Nanobody recognition of a Borrelia acylphosphatase

The target was acylphosphatase from Borrelia garinii subsp. bavariensis, a small enzyme that hydrolyzes acyl phosphates. The site spanned a helix rich in charged residues, a neighboring strand and the loop between them.

Target sequence: MYKQQYFISGKVQGVGFRFFTEQIANNMKLKGFVKNLNDGRVEIVAFFNTNEQMKKFEKLLKNGNKYSNIENIEKKTLDENYPFQFNNFKIYY

Starting nanobody: QVQLVESGGGLVQAGGSLRLSCAASGITVSDYIMAWYRQDPGKQRALVARIFYGGSTNYDDSVKGRFTISRDNAKNTVHLQMNSLKPEDTAVYYCNARDNLYDASYWGQGTQVTVSS

A model of the two together, with the target as the first chain:
Amino acid sequence: MYKQQYFISGKVQGVGFRFFTEQIANNMKLKGFVKNLNDGRVEIVAFFNTNEQMKKFEKLLKNGNKYSNIENIEKKTLDENYPFQFNNFKIYY
Amino acid sequence: QVQLVESGGGLVQAGGSLRLSCAASGITVSDYIMAWYRQDPGKQRALVARIFYGGSTNYDDSVKGRFTISRDNAKNTVHLQMNSLKPEDTAVYYCNARDNLYDASYWGQGTQVTVSS
């Protein structure tokens, strides 16, 4: 189980990026969330069963949707003490 | 094995143009933040131009309007079009590939650009 927290920088708010992320995550049956941060970044938490699944998701994030412009992606591995569990992938507002 | 190979440097008169190329192998350039750095003798490398994952760009103020970074995903290359060259543009230019997801960074060997008065 890979538990990852991502911070996405660039033209990523107000361009449908959270909806794009939710569509990818649902197609891949990922659990977690995506939300806008007050500093203009997008935060994503996602749980993966395999390294291959994780790398596929990361490549799709780098590409973005038609209206976004991805400048940087930072990743933090969440440990086993991360307290939240998810049954699906949600957009948080 | 990751390799970045720069080419296109040389001697040019002030006001002239050069086009630098960076051929990448072992990586896909669209997976990386690609950049050109320059190094003056005795100094640290300084950023010249950067192209992000999504294709937006960032330039040092001294080259804005004169230099253009671009990426050719089909050929797996990155270019620096250098117009209106000045003697102070004389330096060794390096290609860099960076992926902050995995803290990966790769450098080319450098190509010399010399701009005469």

All structures and binding outcomes here were computed, and none was measured. Numbering is sequential along each chain.

Initially, the nanobody's Asp31 (CDR1) and Asp99 (CDR3) formed salt bridges with the target's helical Lys59 and Lys62, respectively. CDR2 lay against target residues Ile70 to Asn72, while the CDR3 residues Asn100, Leu101 and Tyr102 bridged strand and helix. Each trial made one nanobody mutation in the best design so far and was compared with that design.

The first trial, Leu101Tyr in CDR3, was predicted to be severely damaging. Leucine had nestled among the target's Tyr6, Glu58, Lys62, Ile73 and Lys75, whereas the tyrosine variant could not be placed reliably on the target. The space between helix and strand was probably too tight for a long, rigid ring.

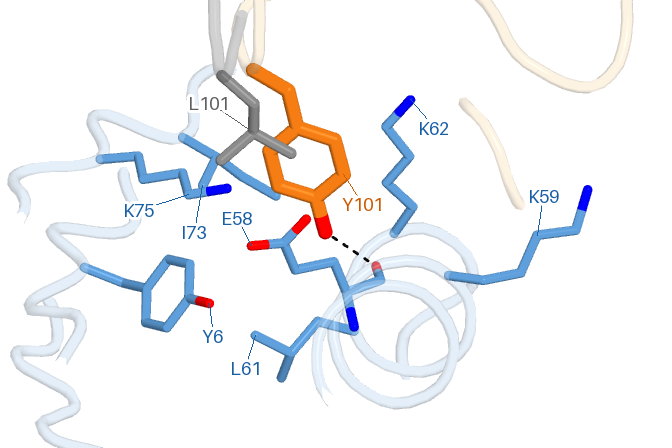
Leu101Tyr near Tyr6, Glu58, Lys62, Ile73 and Lys75, with the old side chain gray, the new one orange and target residues blue. Throughout, dashed lines are the polar contacts of just the one model drawn; only those that persist from model to model count as bonds in the text.

Next door, Tyr102Trp was computed to be unfavorable. Tyrosine had both hydrogen-bonded to and rested against the target's Glu58 and Lys75; tryptophan kept only a bond to Glu58. A hydroxyl can donate and accept hydrogen bonds, which suits an acid beside a lysine, but the indole NH can only donate.

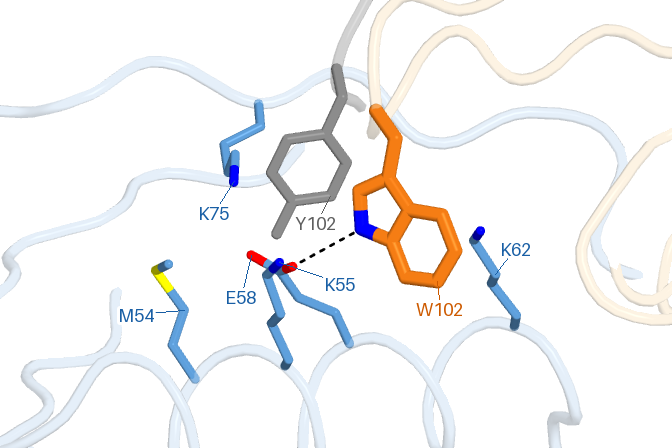
Tyr102Trp beside target Glu58 and Lys75.

With Tyr53Phe in CDR2, predicted affinity decreased. Tyrosine had covered the target's Lys62, Ile70, Glu71 and Asn72, while phenylalanine reached only the first two. The backbone bonds from nanobody residues 53 and 54 to target Ile70 disappeared, as did Tyr102's packing against target Glu58. The hydroxyl may have helped seat the loop.

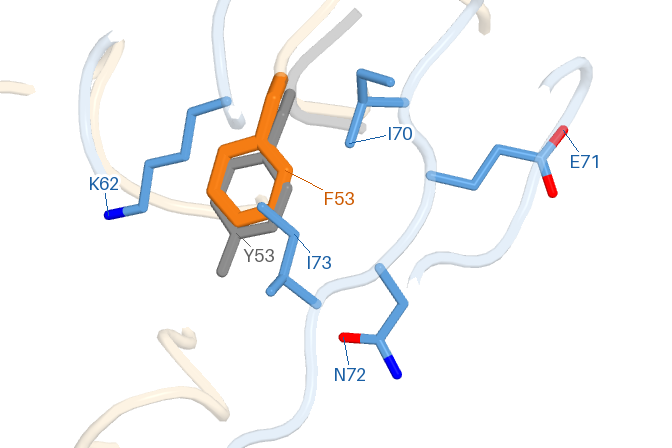
Tyr53Phe with target Lys62, Ile70, Glu71 and Asn72.

Leu101Ile was predicted to stabilize the complex and was carried forward. Isoleucine gave up the target's Tyr6 but retained Glu58, Lys62, Ile73 and Lys75, and its backbone gained a hydrogen bond to that of Ile73. Beta-branched residues favor an extended backbone, which may have encouraged this pairing with the strand. The gain came even though the nanobody's Tyr53 lost its backbone bond to Ile70 and its contacts with Glu71 and Asn72.

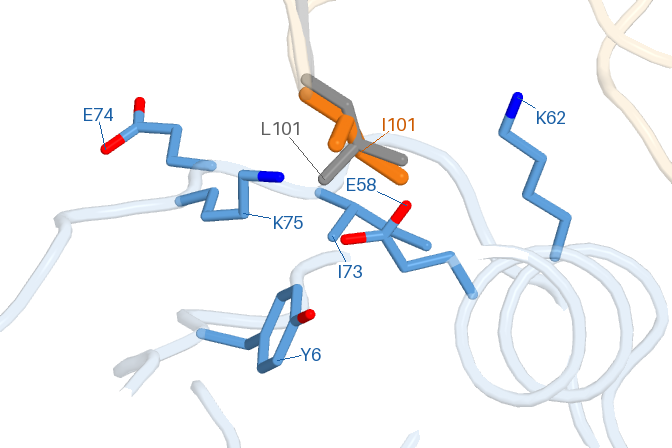
Leu101Ile among target Tyr6, Glu58, Lys62, Ile73 and Lys75.

Tyr53Phe, now in the Ile101 background, was computed to be unfavorable. Both rings touched the target's Lys62 and Ile70, so local contacts did not explain the difference. Farther away, the nanobody's Tyr102 stopped packing against target Lys75.

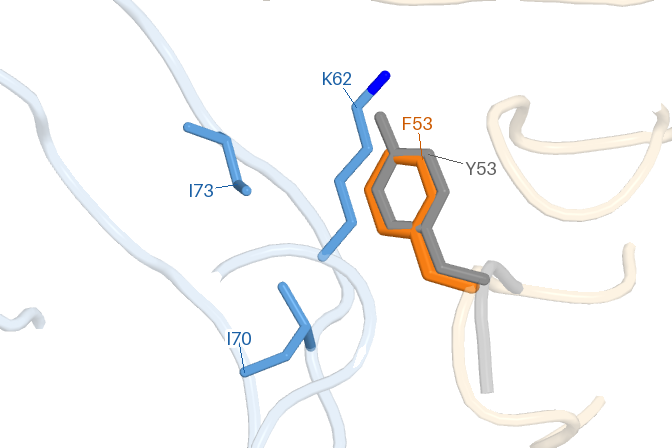
Tyr53Phe near target Lys62, Ile70 and Ile73.

Tyr102Val was predicted to destabilize the complex. Tyrosine's bonds and packing with the target's Glu58 and Lys75 gave way to no lasting contact at all. Valine was presumably too short to reach these residues, and it had no polar group to offer them.

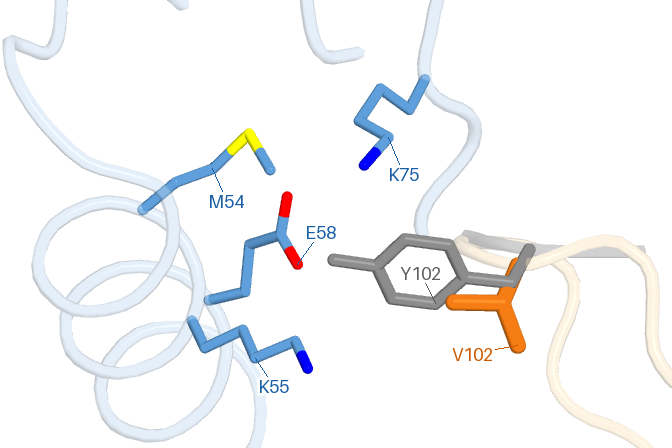
Tyr102Val beside target Glu58 and Lys75.

On introducing Ile101Glu, predicted affinity decreased sharply. Isoleucine had occupied the space between helix and strand, but no dependable binding arrangement emerged for glutamate. Although the target's Lys62 and Lys75 border this spot, a carboxylate would probably be partly buried next to Ile73 and repelled by Glu58.

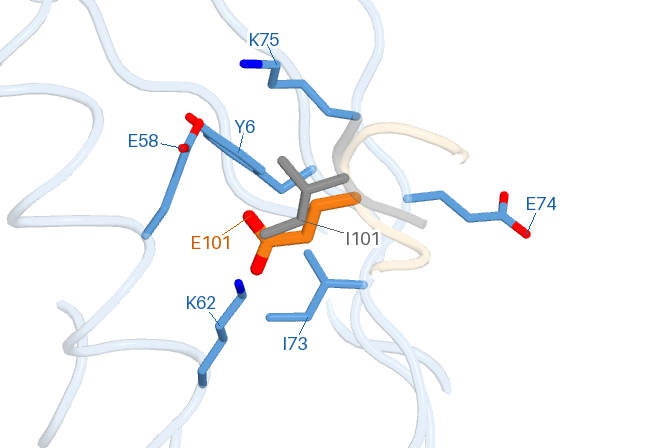
Ile101Glu, overlaid on the earlier design's pose, among target Glu58, Lys62, Ile73 and Lys75.

Ser56Lys in CDR2 was predicted to be tolerated, with essentially no change, and serine was retained. A hydrogen bond to the target's loop residue Asn69 became a packing contact with the same residue. At this apparently peripheral position, one interaction seemed about as good as the other.

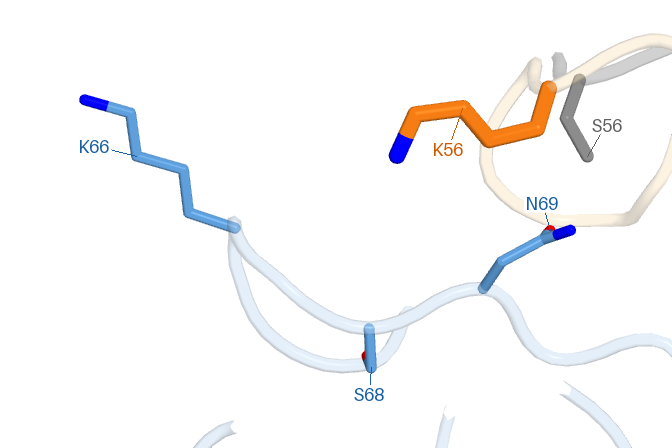
Ser56Lys near target Lys66, Ser68 and Asn69.

Asn100Gly left predicted affinity about the same and was not adopted. Asparagine had hydrogen-bonded to and lain against the target's Asn72, whereas glycine merely grazed the strand from Asn72 to Lys75. The nanobody's Tyr102 also lost its packing against Glu58 and Lys75. Why these losses cost so little was not evident from the contacts.

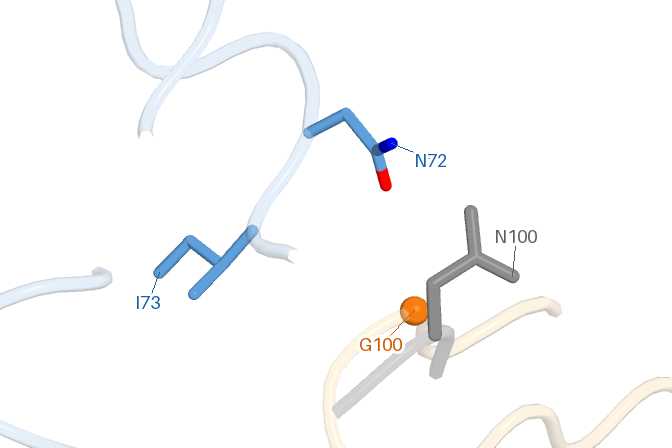
Asn100Gly opposite target Asn72 and Ile73.

Tyr102Leu was computed to be highly unfavorable. Leucine made no persistent target contact in place of tyrosine's hold on Glu58 and Lys75, and the nanobody's Ile101 lost both its backbone bond to Ile73 and its contact with Lys75. CDR2 regained some contacts along target residues Ile70 to Asn72, without making up the deficit. As with valine, a purely nonpolar side chain seemed ill suited to this charged patch.

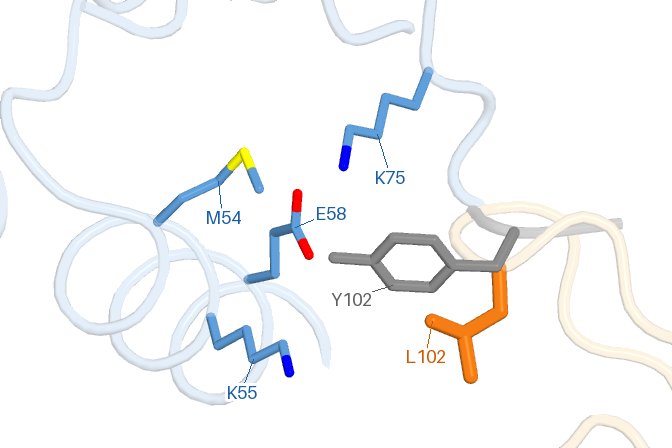
Tyr102Leu beside target Glu58 and Lys75.

Asn100Thr was predicted to be advantageous and joined Ile101 in the best design so far. Threonine preserved the hydrogen bond and packing with the target's Asn72 and added a bond to the backbone of Ile73. Its short, branched side chain holds a hydroxyl close to the main chain, which probably suited this close approach to the strand.

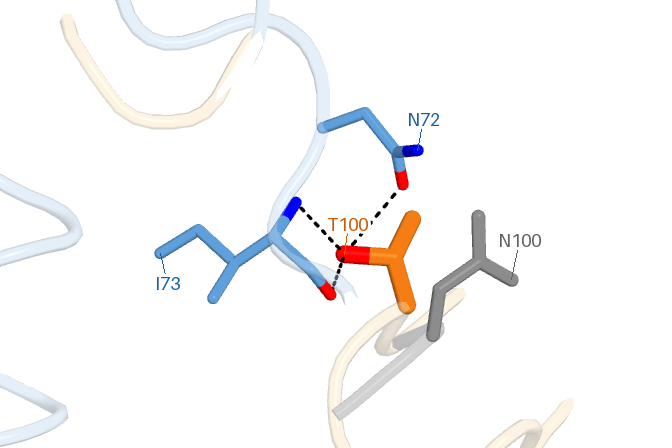
Asn100Thr opposite target Asn72 and Ile73.

With Tyr53Trp, predicted affinity increased, and the mutation was kept. Tyrosine had by then been touching only the target's Lys62 and Ile70; tryptophan extended the coverage to Asn72 and Ile73. The broad indole apparently spanned the surface from the lysine's hydrocarbon stem to the strand's isoleucines more completely.

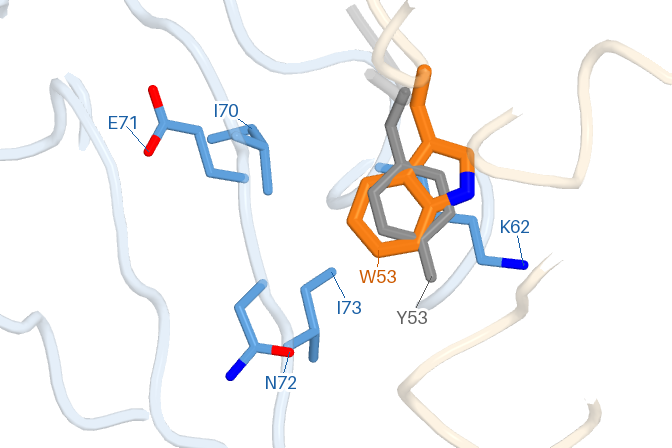
Tyr53Trp against target Lys62, Ile70, Asn72 and Ile73.

Trp53Gln was predicted to destabilize the complex greatly. Of tryptophan's partners, glutamine retained only Lys62. The nanobody's Asp31 lost its bond to the Lys62 backbone, and Thr100 let go of Asn72. A new salt bridge from nanobody Arg50 to target Glu71, and new contacts from Phe52 to Asn69 and Ile70, did not compensate. A slender polar side chain was probably a poor cover for this largely nonpolar patch.

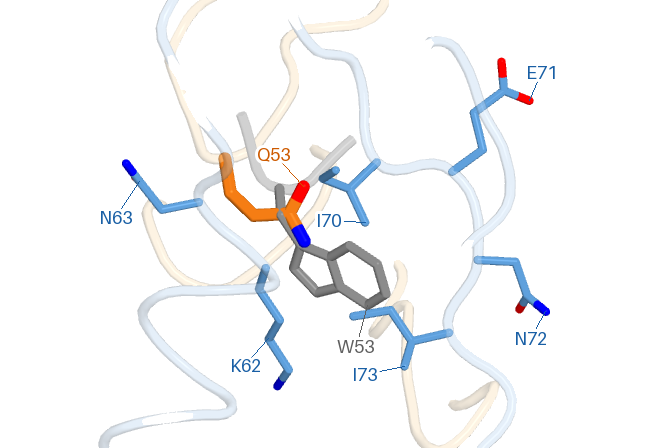
Trp53Gln near target Lys62, Ile70, Asn72 and Ile73.

Trp53Ile was computed to be very unfavorable. Tryptophan had reached from the target's Lys62 to Ile73, but with isoleucine the nanobody's position on the target became uncertain. Hydrophobicity alone therefore seemed insufficient without a broad, flat ring.

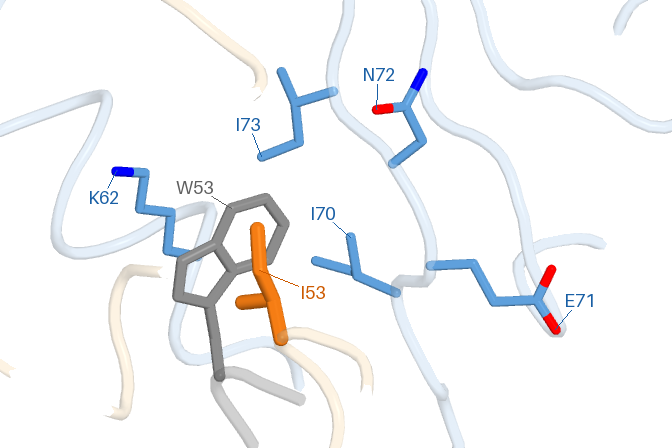
Trp53Ile with target Lys62, Ile70, Asn72 and Ile73.

For Trp53Phe, predicted affinity decreased steeply. Phenylalanine still met the target's Lys62 and Ile70 but missed Asn72 and Ile73. Having also trailed tyrosine, it suggested that this position benefits from an aromatic side chain with greater reach, and perhaps a polar group.

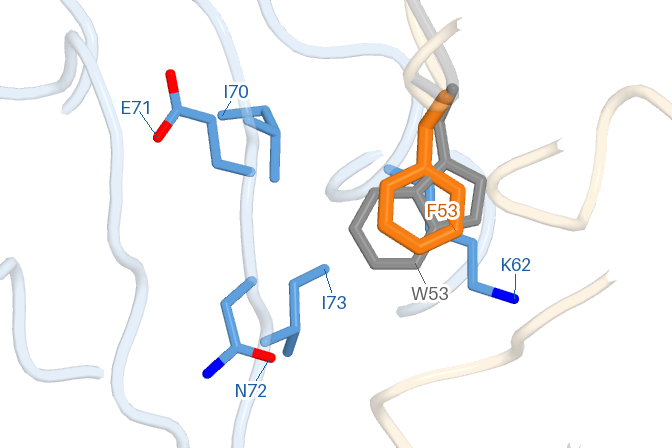
Trp53Phe against target Lys62, Ile70, Asn72 and Ile73.

Gly54Leu in CDR2 was predicted to be strongly damaging. Glycine had only brushed the target's Lys62 and Asn63, and leucine made similarly faint contact with Asn63, Asn65 and Ser68. The nanobody shifted on the target, and its Tyr102 lost a hydrogen bond to Lys55 that the best design so far had acquired. Glycine may have provided clearance, or a backbone turn that leucine adopts poorly.

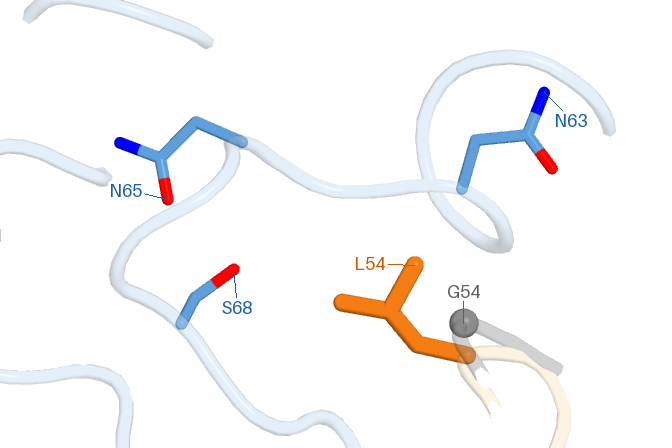
Gly54Leu near target Asn63, Asn65 and Ser68.

The best design overall combined Leu101Ile, Asn100Thr and Tyr53Trp. Its interface was modelled with confidence, and it was computed to be far more favorable than the starting nanobody.

Final nanobody: QVQLVESGGGLVQAGGSLRLSCAASGITVSDYIMAWYRQDPGKQRALVARIFWGGSTNYDDSVKGRFTISRDNAKNTVHLQMNSLKPEDTAVYYCNARDTIYDASYWGQGTQVTVSS

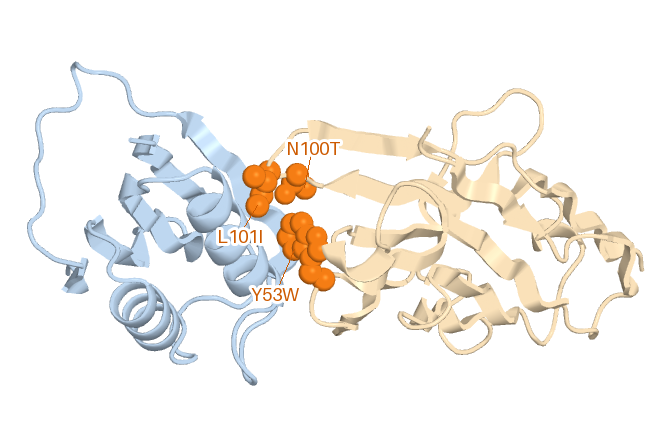
The whole final complex, with the target pale blue, the nanobody pale orange and side chains that differ from the start as orange spheres.

For this target, the predictions favor a binder that grips helix and strand together, chiefly through nanobody positions 53 and 100 to 102. They favor tryptophan at 53, spread over the target's Lys62, Ile70, Asn72 and Ile73, with glycine beside it at 54. Along the strand they favor a small hydroxyl-bearing threonine at 100 and a branched, nonpolar isoleucine at 101, both bonded to the backbone of target Ile73. At 102 they favor tyrosine, whose ring and hydroxyl engage the target's Lys55, Glu58 and Lys75. The salt bridges from nanobody Asp31 and Asp99 were present in both the starting and final designs but were never tested by mutation, while position 56 accepted either serine or lysine. The predictions argue against smaller side chains at 53, bulk at 54, a large ring or an acid at 101, and aliphatic residues or tryptophan at 102.